# Fitting a nanobody to a bacterial DUF7673 family protein

How does a binder grip a largely helical surface where arginines lie among small and hydrophobic side chains? It has to accommodate the charges while fitting closely enough to displace water. That is the problem this DUF7673 family protein poses for a 117-residue nanobody.

Target sequence: MSTSDARLAALRRLWTVANGHSGQCKTIAKFLLGLYNGYRFPFDLTDFRTLDHTLFRGCLQVLEQDYRPELEVHDRLGIPGAQFERLAEDWGIRDHSREGAL

Starting nanobody: QVQLAESGGGLVQPGGSLRLSCSASGGSLPIELMGWYRQAPGKQRELVASILFDDSGITNYADSVKGRFTISRDNVEKRVYLEMNNLKPEDTAVYYCNADIEEAEYWGQGTQVTVSS

Computed backbone of the complex, before any changes:
């Protein structure tokens, strides 16, 4: 199994987790939104401390691939960016680029 | 060698329903994730729905199918299902089963779904 195949599988799992309903699911959603747009959705690194080891390892695999990306994270998943926007709305994750978005 | 086999596609009128099934065979390793993708002519393959095969069973849906499609699984039989209700012409595509097993990805051959009056 190649390293690139392993990293894509982790990204798919994390996306599925991000659409769940638990506290860890929200943390994964925040992580993926940070990769999608770090200026709008900054990610607090200490939130990694709330993850089970398997999920944390998955995040590390995704970070390694995202070091020098050729495609945006949503393009790698085969989904429209609008679904990342929906993810932020569904979780109430703040877009830090917008004054008065509250 | 892992193989994925889809079934349940066909021709249906708008508003109709179909149920897709996919089975994984030829491997002994635990499945991590299964899902459905679709590809219409001239378009990129897009995610339709996915489901984790761990204890959580978390599901995910494309916005375009949410509320109309339901993904479910059978961990023992290594199967995934897609219940498709209130089908629309824009759902017409080849539907592909996808599985992540030991961080390797596998695809089925696809099953045609056609929604046409």
């Amino acid at each position: 199994m190649s390293t690139s195949d392993a990293r894509l599988a982790a990204l798919r799992r994390l996306w599925t987790v991000a659409n769940g309903h638990s506290g860890q699911c929200k943390t994964i959603a925040k992580f993926l939104l940070g990769l999608y747009n770090g200026y709008r959705f900054p990610f607090d690194l200490t939130d990694f401390r709330t993850l089970d080891h398997t999920l944390f390892r998955g995040c590390l695999q995704v970070l390694e691939q995202d070091y020098r990306p050729e495609l945006e994270v949503h393009d790698r998943l085969g989904i429209p960016g609008a679904q990342f926007e929906r993810l932020a709305e569904d979780w109430g994750i703040r877009d830090h680029s917008r004054e008065g978005a509250l | 060698q892992v193989q994925l086999a889809e079934s349940g596609g066909g021709l249906v009128q708008p508003g109709g329903s179909l149920r897709l099934s996919c089975s994984a065979s030829g491997g002994s390793l635990p499945i991590e994730l299964m899902g459905w993708y679709r590809q219409a002519p001239g378009k990129q393959r897009e995610l339709v729905a996915s489901i984790l095969f761990d204890d959580s069973g978390i599901t995910n849906y494309a916005d375009s199918v949410k509320g109309r499609f339901t993904i479910s699984r059978d961990n023992v039989e290594k199967r995934v299902y897609l219940e498709m209700n209130n089908l629309k012409p824009e759902d017409t595509a080849v539907y592909y089963c996808n599985a992540d097993i030991e961080e390797a990805e596998y695809w089925g051959q696809g099953t045609q779904v056609t929604v046409s009056s």

Every structure here is generated by a model, and every binding effect is predicted from those interfaces, not measured. Numbering is sequential along each chain, with no antibody scheme.

At the start, the nanobody's L33, S50, L52 and I58 surround the target's T16, while its E32, D63, D100 and E105 pair with target arginines. Each round tests a mutation against the working design, the best so far, and only improvements are carried forward.

## 1. What does L52I do in CDR2?

The design ranks worse. Leucine rests against the target's T16, whereas the isoleucine variant cannot be docked with confidence. Moving the branch closer to the backbone may spoil the fit.

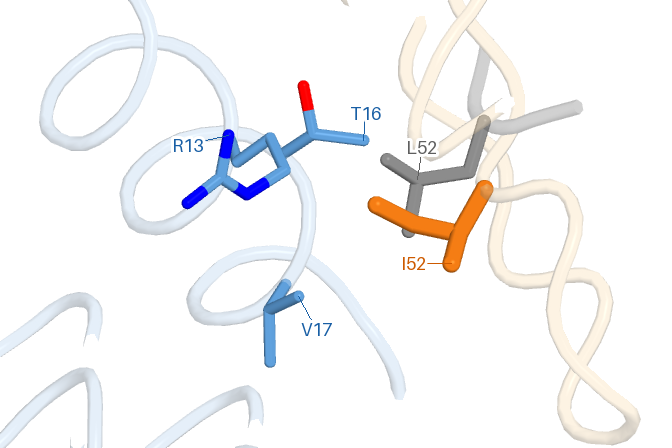
L52I near the target's R13, T16 and V17, with the old side chain gray, the new one orange and target residues blue. These views use one predicted model apiece and draw its polar contacts as dashes; the text goes by what most predictions agree on, which may be fewer bonds.

## 2. How does L33I fare in CDR1?

Predicted affinity decreases. L33 lies against the target's R12, R13 and T16, and no reliable pose emerges with isoleucine. The two are equally large and similarly hydrophobic, so shape probably matters.

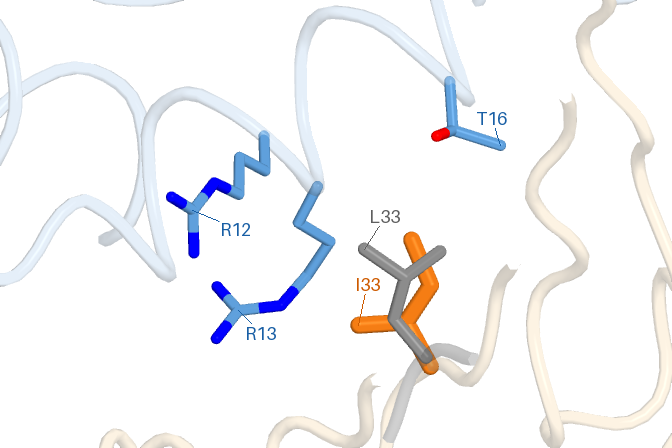
L33I beside the target's R12, R13 and T16.

## 3. What comes of E102L in CDR3?

It scores below the working design. The glutamate only grazes the target's M1, yet leucine leaves the binding pose uncertain. So faint a contact does not explain the loss.

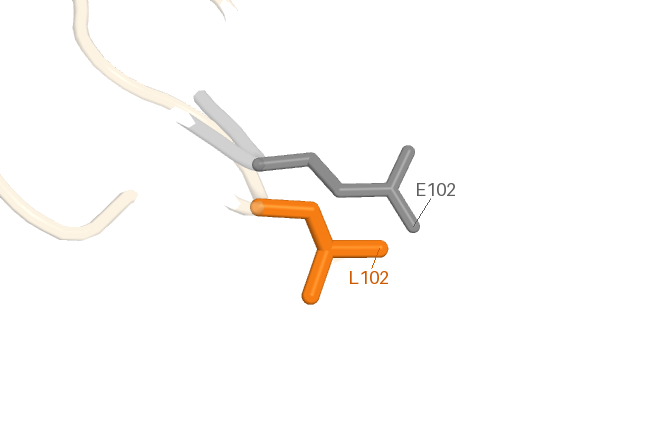
E102L, with no target residue close enough to draw.

## 4. What is the effect of S50T in CDR2?

The modelled interface improves, and S50T enters the working design. Threonine keeps serine's hydrogen bond to the target's T16, while the nanobody's E103 stops touching the target's A6. The added methyl may steady the hydroxyl, though the contacts show no clear gain.

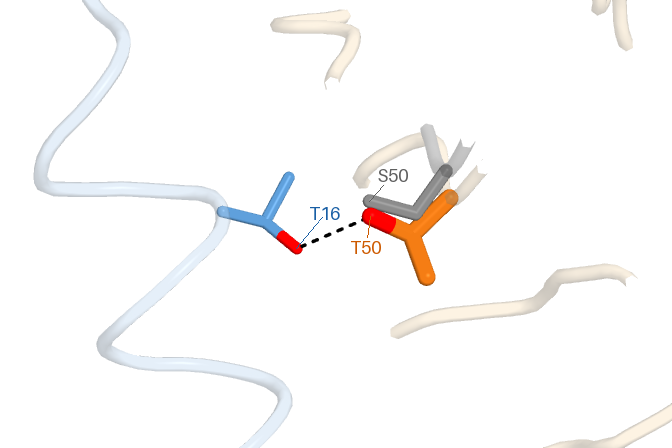
S50T next to the target's T16.

## 5. Does A104S in CDR3 make a difference?

The ranking is about the same, so alanine stays. It just brushes the target's T3, and serine finds no lasting partner. This position seems to contribute little with either small side chain.

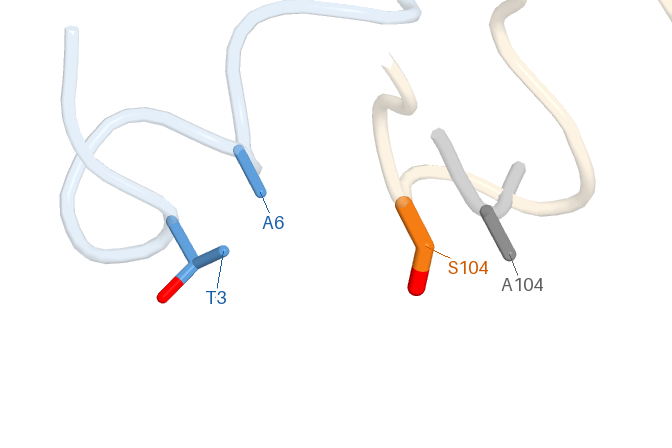
A104S near the target's T3 and A6.

## 6. What happens with T50Y?

The design ranks far lower. Threonine hydrogen-bonds to the target's T16, but tyrosine yields no dependable pose. Its hydroxyl sits beyond a bulky ring, probably out of place where the short serine and threonine both fit.

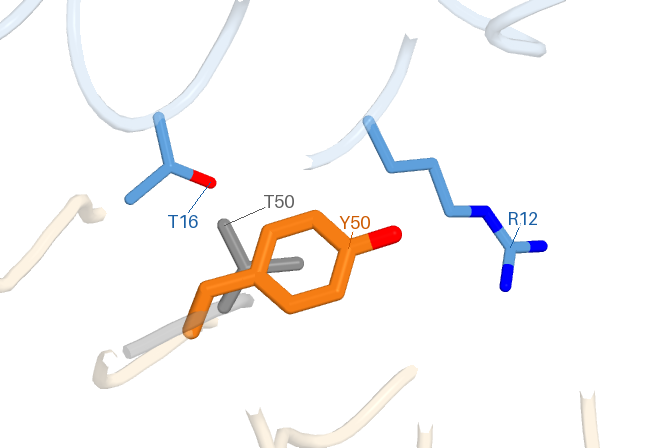
T50Y with the target's R12 and T16.

## 7. How does the design respond to I58R in CDR2?

Predicted affinity decreases sharply. Isoleucine covers the target's T16 and G20, and with arginine the nanobody has no clear placement. Glycine exposes a shallow patch of backbone that plausibly suits a compact hydrophobic group better than a long, charged one.

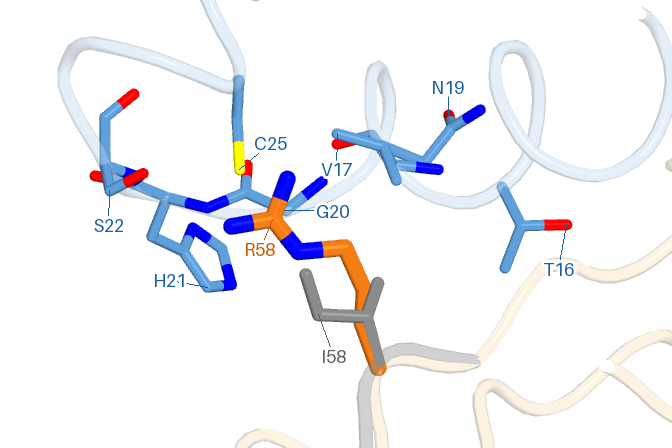
I58R laid onto the earlier design's pose, near the target's T16, N19, G20 and C25.

## 8. What about L33F?

The variant ranks worse. Leucine's fit against the target's R12, R13 and T16 gives way to an uncertain pose. Taken with isoleucine, the flat phenylalanine ring suggests that hydrophobicity alone is not enough here.

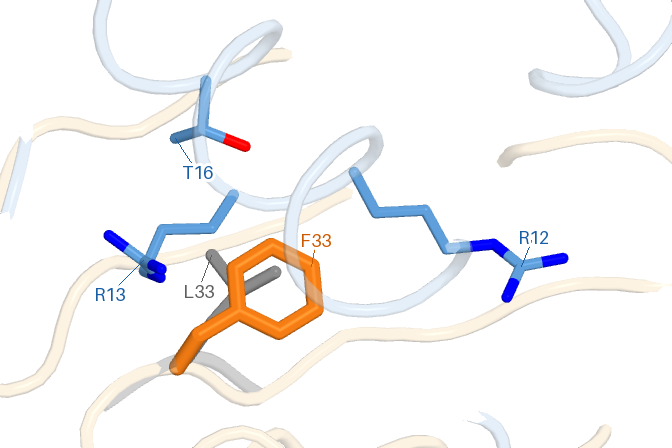
L33F among the target's R12, R13 and T16.

## 9. Where does I58P leave the design?

It scores far below the working design. Isoleucine reaches the target's T16 and G20, while the proline variant has no trustworthy pose. Proline is shorter and lacks a backbone NH, so it may both lose packing and distort the strand.

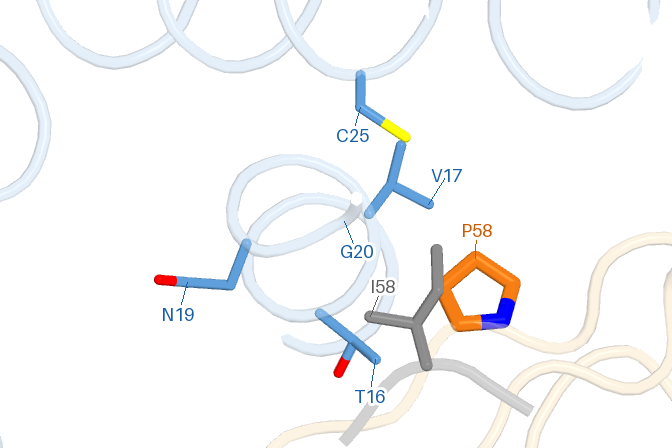
I58P near the target's T16, N19 and G20.

## 10. How does L52Y compare?

The modelled interface deteriorates greatly. Leucine sits on the target's T16, and the model cannot settle on a complex with tyrosine. A position sensitive even to isoleucine probably has trouble housing an aromatic ring.

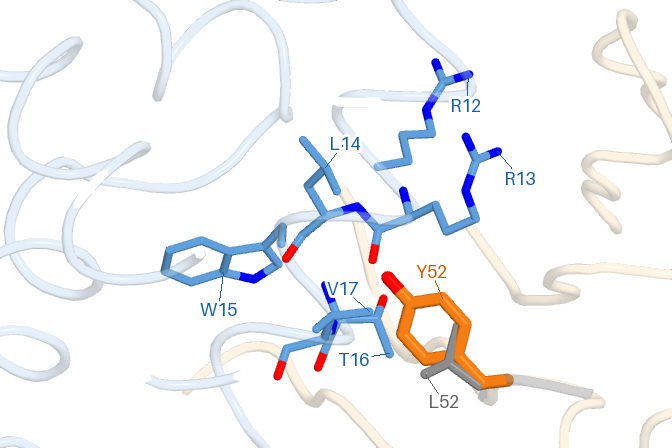
L52Y laid onto the earlier design's pose, near the target's R13, T16 and V17.

## 11. What follows from L33N?

The design ranks much worse. Asparagine roughly shares leucine's outline, but gives no convincing pose where leucine meets the target's R12, R13 and T16. Arginine's stem and threonine's methyl are nonpolar, so this spot appears to need leucine's hydrophobicity as well as its shape.

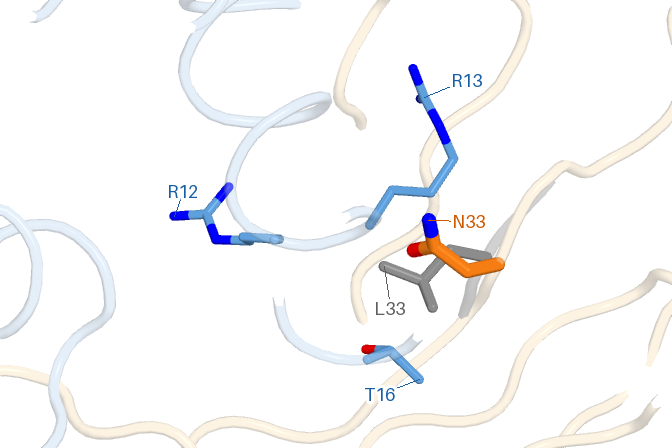
L33N laid onto the earlier design's pose, beside the target's R12, R13 and T16.

## 12. What does D100A change in CDR3?

Predicted affinity increases greatly, and D100A joins S50T in the working design. In the preceding design, aspartate presses against the target's A9 and forms a salt bridge with its R13. Alanine gives up that bridge and only skims A9, while the nanobody's E103 gains a bridge to the target's R57.

Why would removing a salt bridge help? Stripping water from a carboxylate beside a nonpolar alanine may cost more than the pairing repays. The new bridge could also contribute.

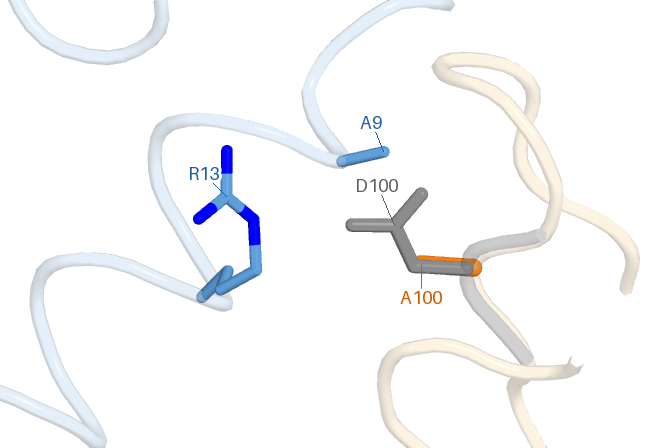
D100A beside the target's A9 and R13.

## 13. What is the result of I58M?

It ranks lower. Methionine touches the target's C25 in place of the T16 and G20 that isoleucine covers. The nanobody's N60 also stops leaning on the target's W15, and its E103 loses the bridge to R57. Along with arginine and proline, this suggests a preference for isoleucine's compact, branched shape.

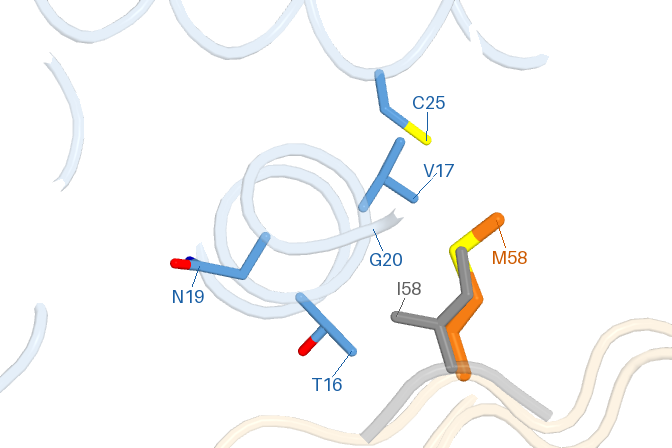
I58M near the target's T16, G20 and C25.

## 14. How does E105M in CDR3 turn out?

The variant scores far below the working design. Glutamate's salt bridge to the target's R12 is replaced by packing against D5, L8, A9 and R12, plus a hydrogen bond between the backbones at D5.

The effects spread. The nanobody's Y37 shifts its hydrogen bond from the target's R12 to the L77 backbone, and its L47 and T50 engage R12. Its L33 leaves the target's T16, and its D63 no longer rests on R86. The new contacts apparently cannot make up for the lost charge pair and the rearrangement.

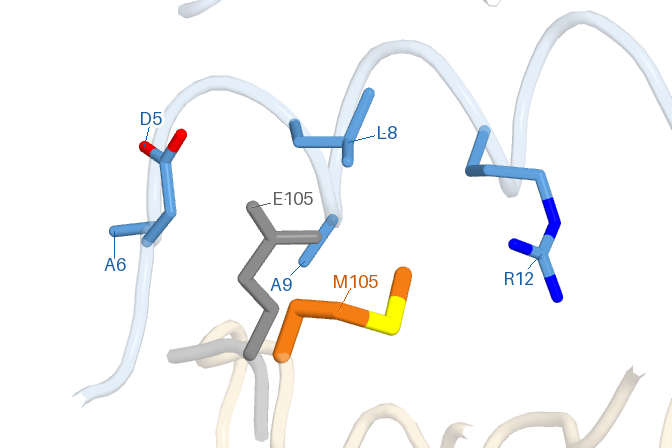
M105, from mutation E105M, with the target's D5, L8, A9 and R12.

## 15. What does L52G bring?

Predicted affinity decreases steeply. Glycine removes the side chain that meets the target's T16, and the pose becomes unreliable. A gap or a looser backbone could be responsible. With isoleucine and tyrosine also scoring below it, leucine appears to have the size and shape this spot favors.

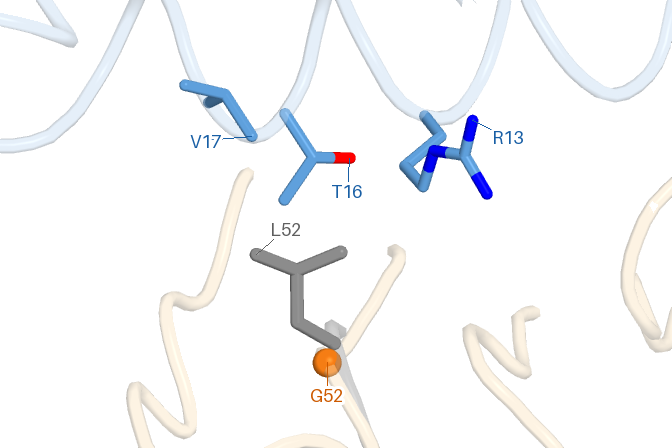
L52G near the target's R13, T16 and V17.

## 16. What happens with I101S in CDR3?

The design ranks higher, and I101S is carried forward with S50T and D100A. Isoleucine has no consistent target contact, while serine lightly brushes the target's A9 and R13. The nanobody's E32 now lies against R13, though its E103 loses the bridge to the target's R57 and the hydrogen bond to Q61. These mixed changes leave the cause open, but a small polar residue may let the loop settle more comfortably.

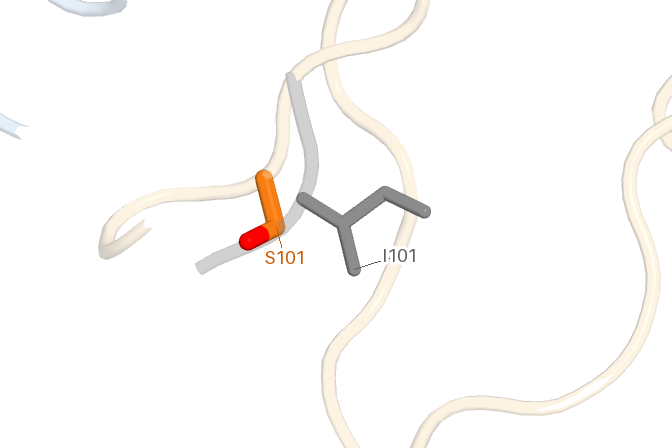
I101S, with no target residue near enough to be shown.

## 17. How does E105V fare?

The modelled interface deteriorates sharply. Glutamate bridges to the target's R12 despite sitting near the like-charged D5. Valine rests on the target's A9 instead, and the nanobody's N60 loses its hydrogen bond to the target's W15. Methionine and valine both forfeit the R12 bridge, suggesting that it outweighs any repulsion from D5.

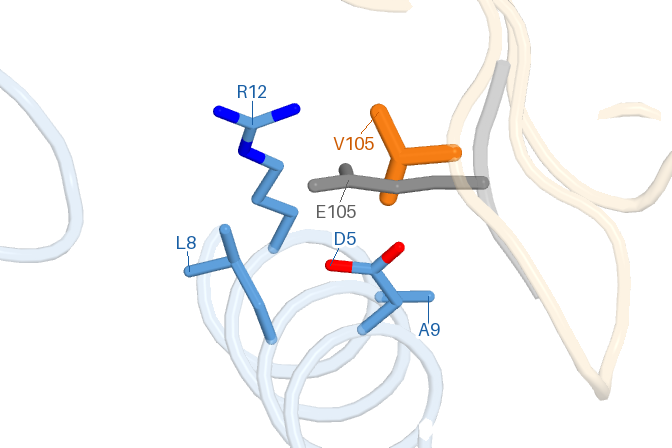
E105V among the target's D5, L8, A9 and R12.

## What does this target want from a binder?

The best design overall is S50T+D100A+I101S. It ranks far better than the starting nanobody, and its interface is predicted with confidence.

Final nanobody: QVQLAESGGGLVQPGGSLRLSCSASGGSLPIELMGWYRQAPGKQRELVATILFDDSGITNYADSVKGRFTISRDNVEKRVYLEMNNLKPEDTAVYYCNAASEEAEYWGQGTQVTVSS

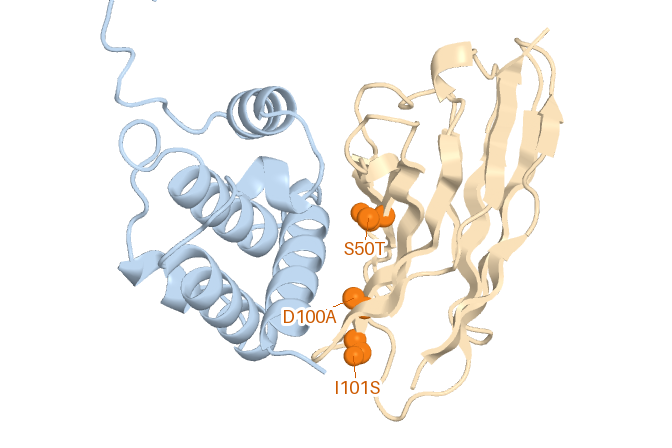
The whole final complex, with the target pale blue, the nanobody pale orange and the mutated side chains as orange spheres.

The predictions favor a close fit around the target's T16: leucines at nanobody positions 33 and 52, isoleucine at 58, and threonine's short hydroxyl-bearing side chain at 50. They also favor glutamate at 105 to pair with the target's R12, small, uncharged alanine at 100 facing the target's A9, and serine over isoleucine at 101. Glutamate is preferred to leucine at 102, where it ends up bridging to the target's R57.

Other modelled contacts support this core but are untested by mutation. The nanobody's E32 and D63 pair with the target's R13 and R86, its Y37 and W107 meet R12, its L47 lies along G78 and I79, and its N60 hydrogen-bonds to W15 and N19.

The predictions argue against aromatic rings at nanobody positions 33, 50 and 52, against altering the shape or polarity of the hydrophobic residues around the target's T16, and against trading E105's charge for packing. They favor judging each salt bridge by its surroundings, since the design ranks far better without the acid at 100 and far worse without the one at 105.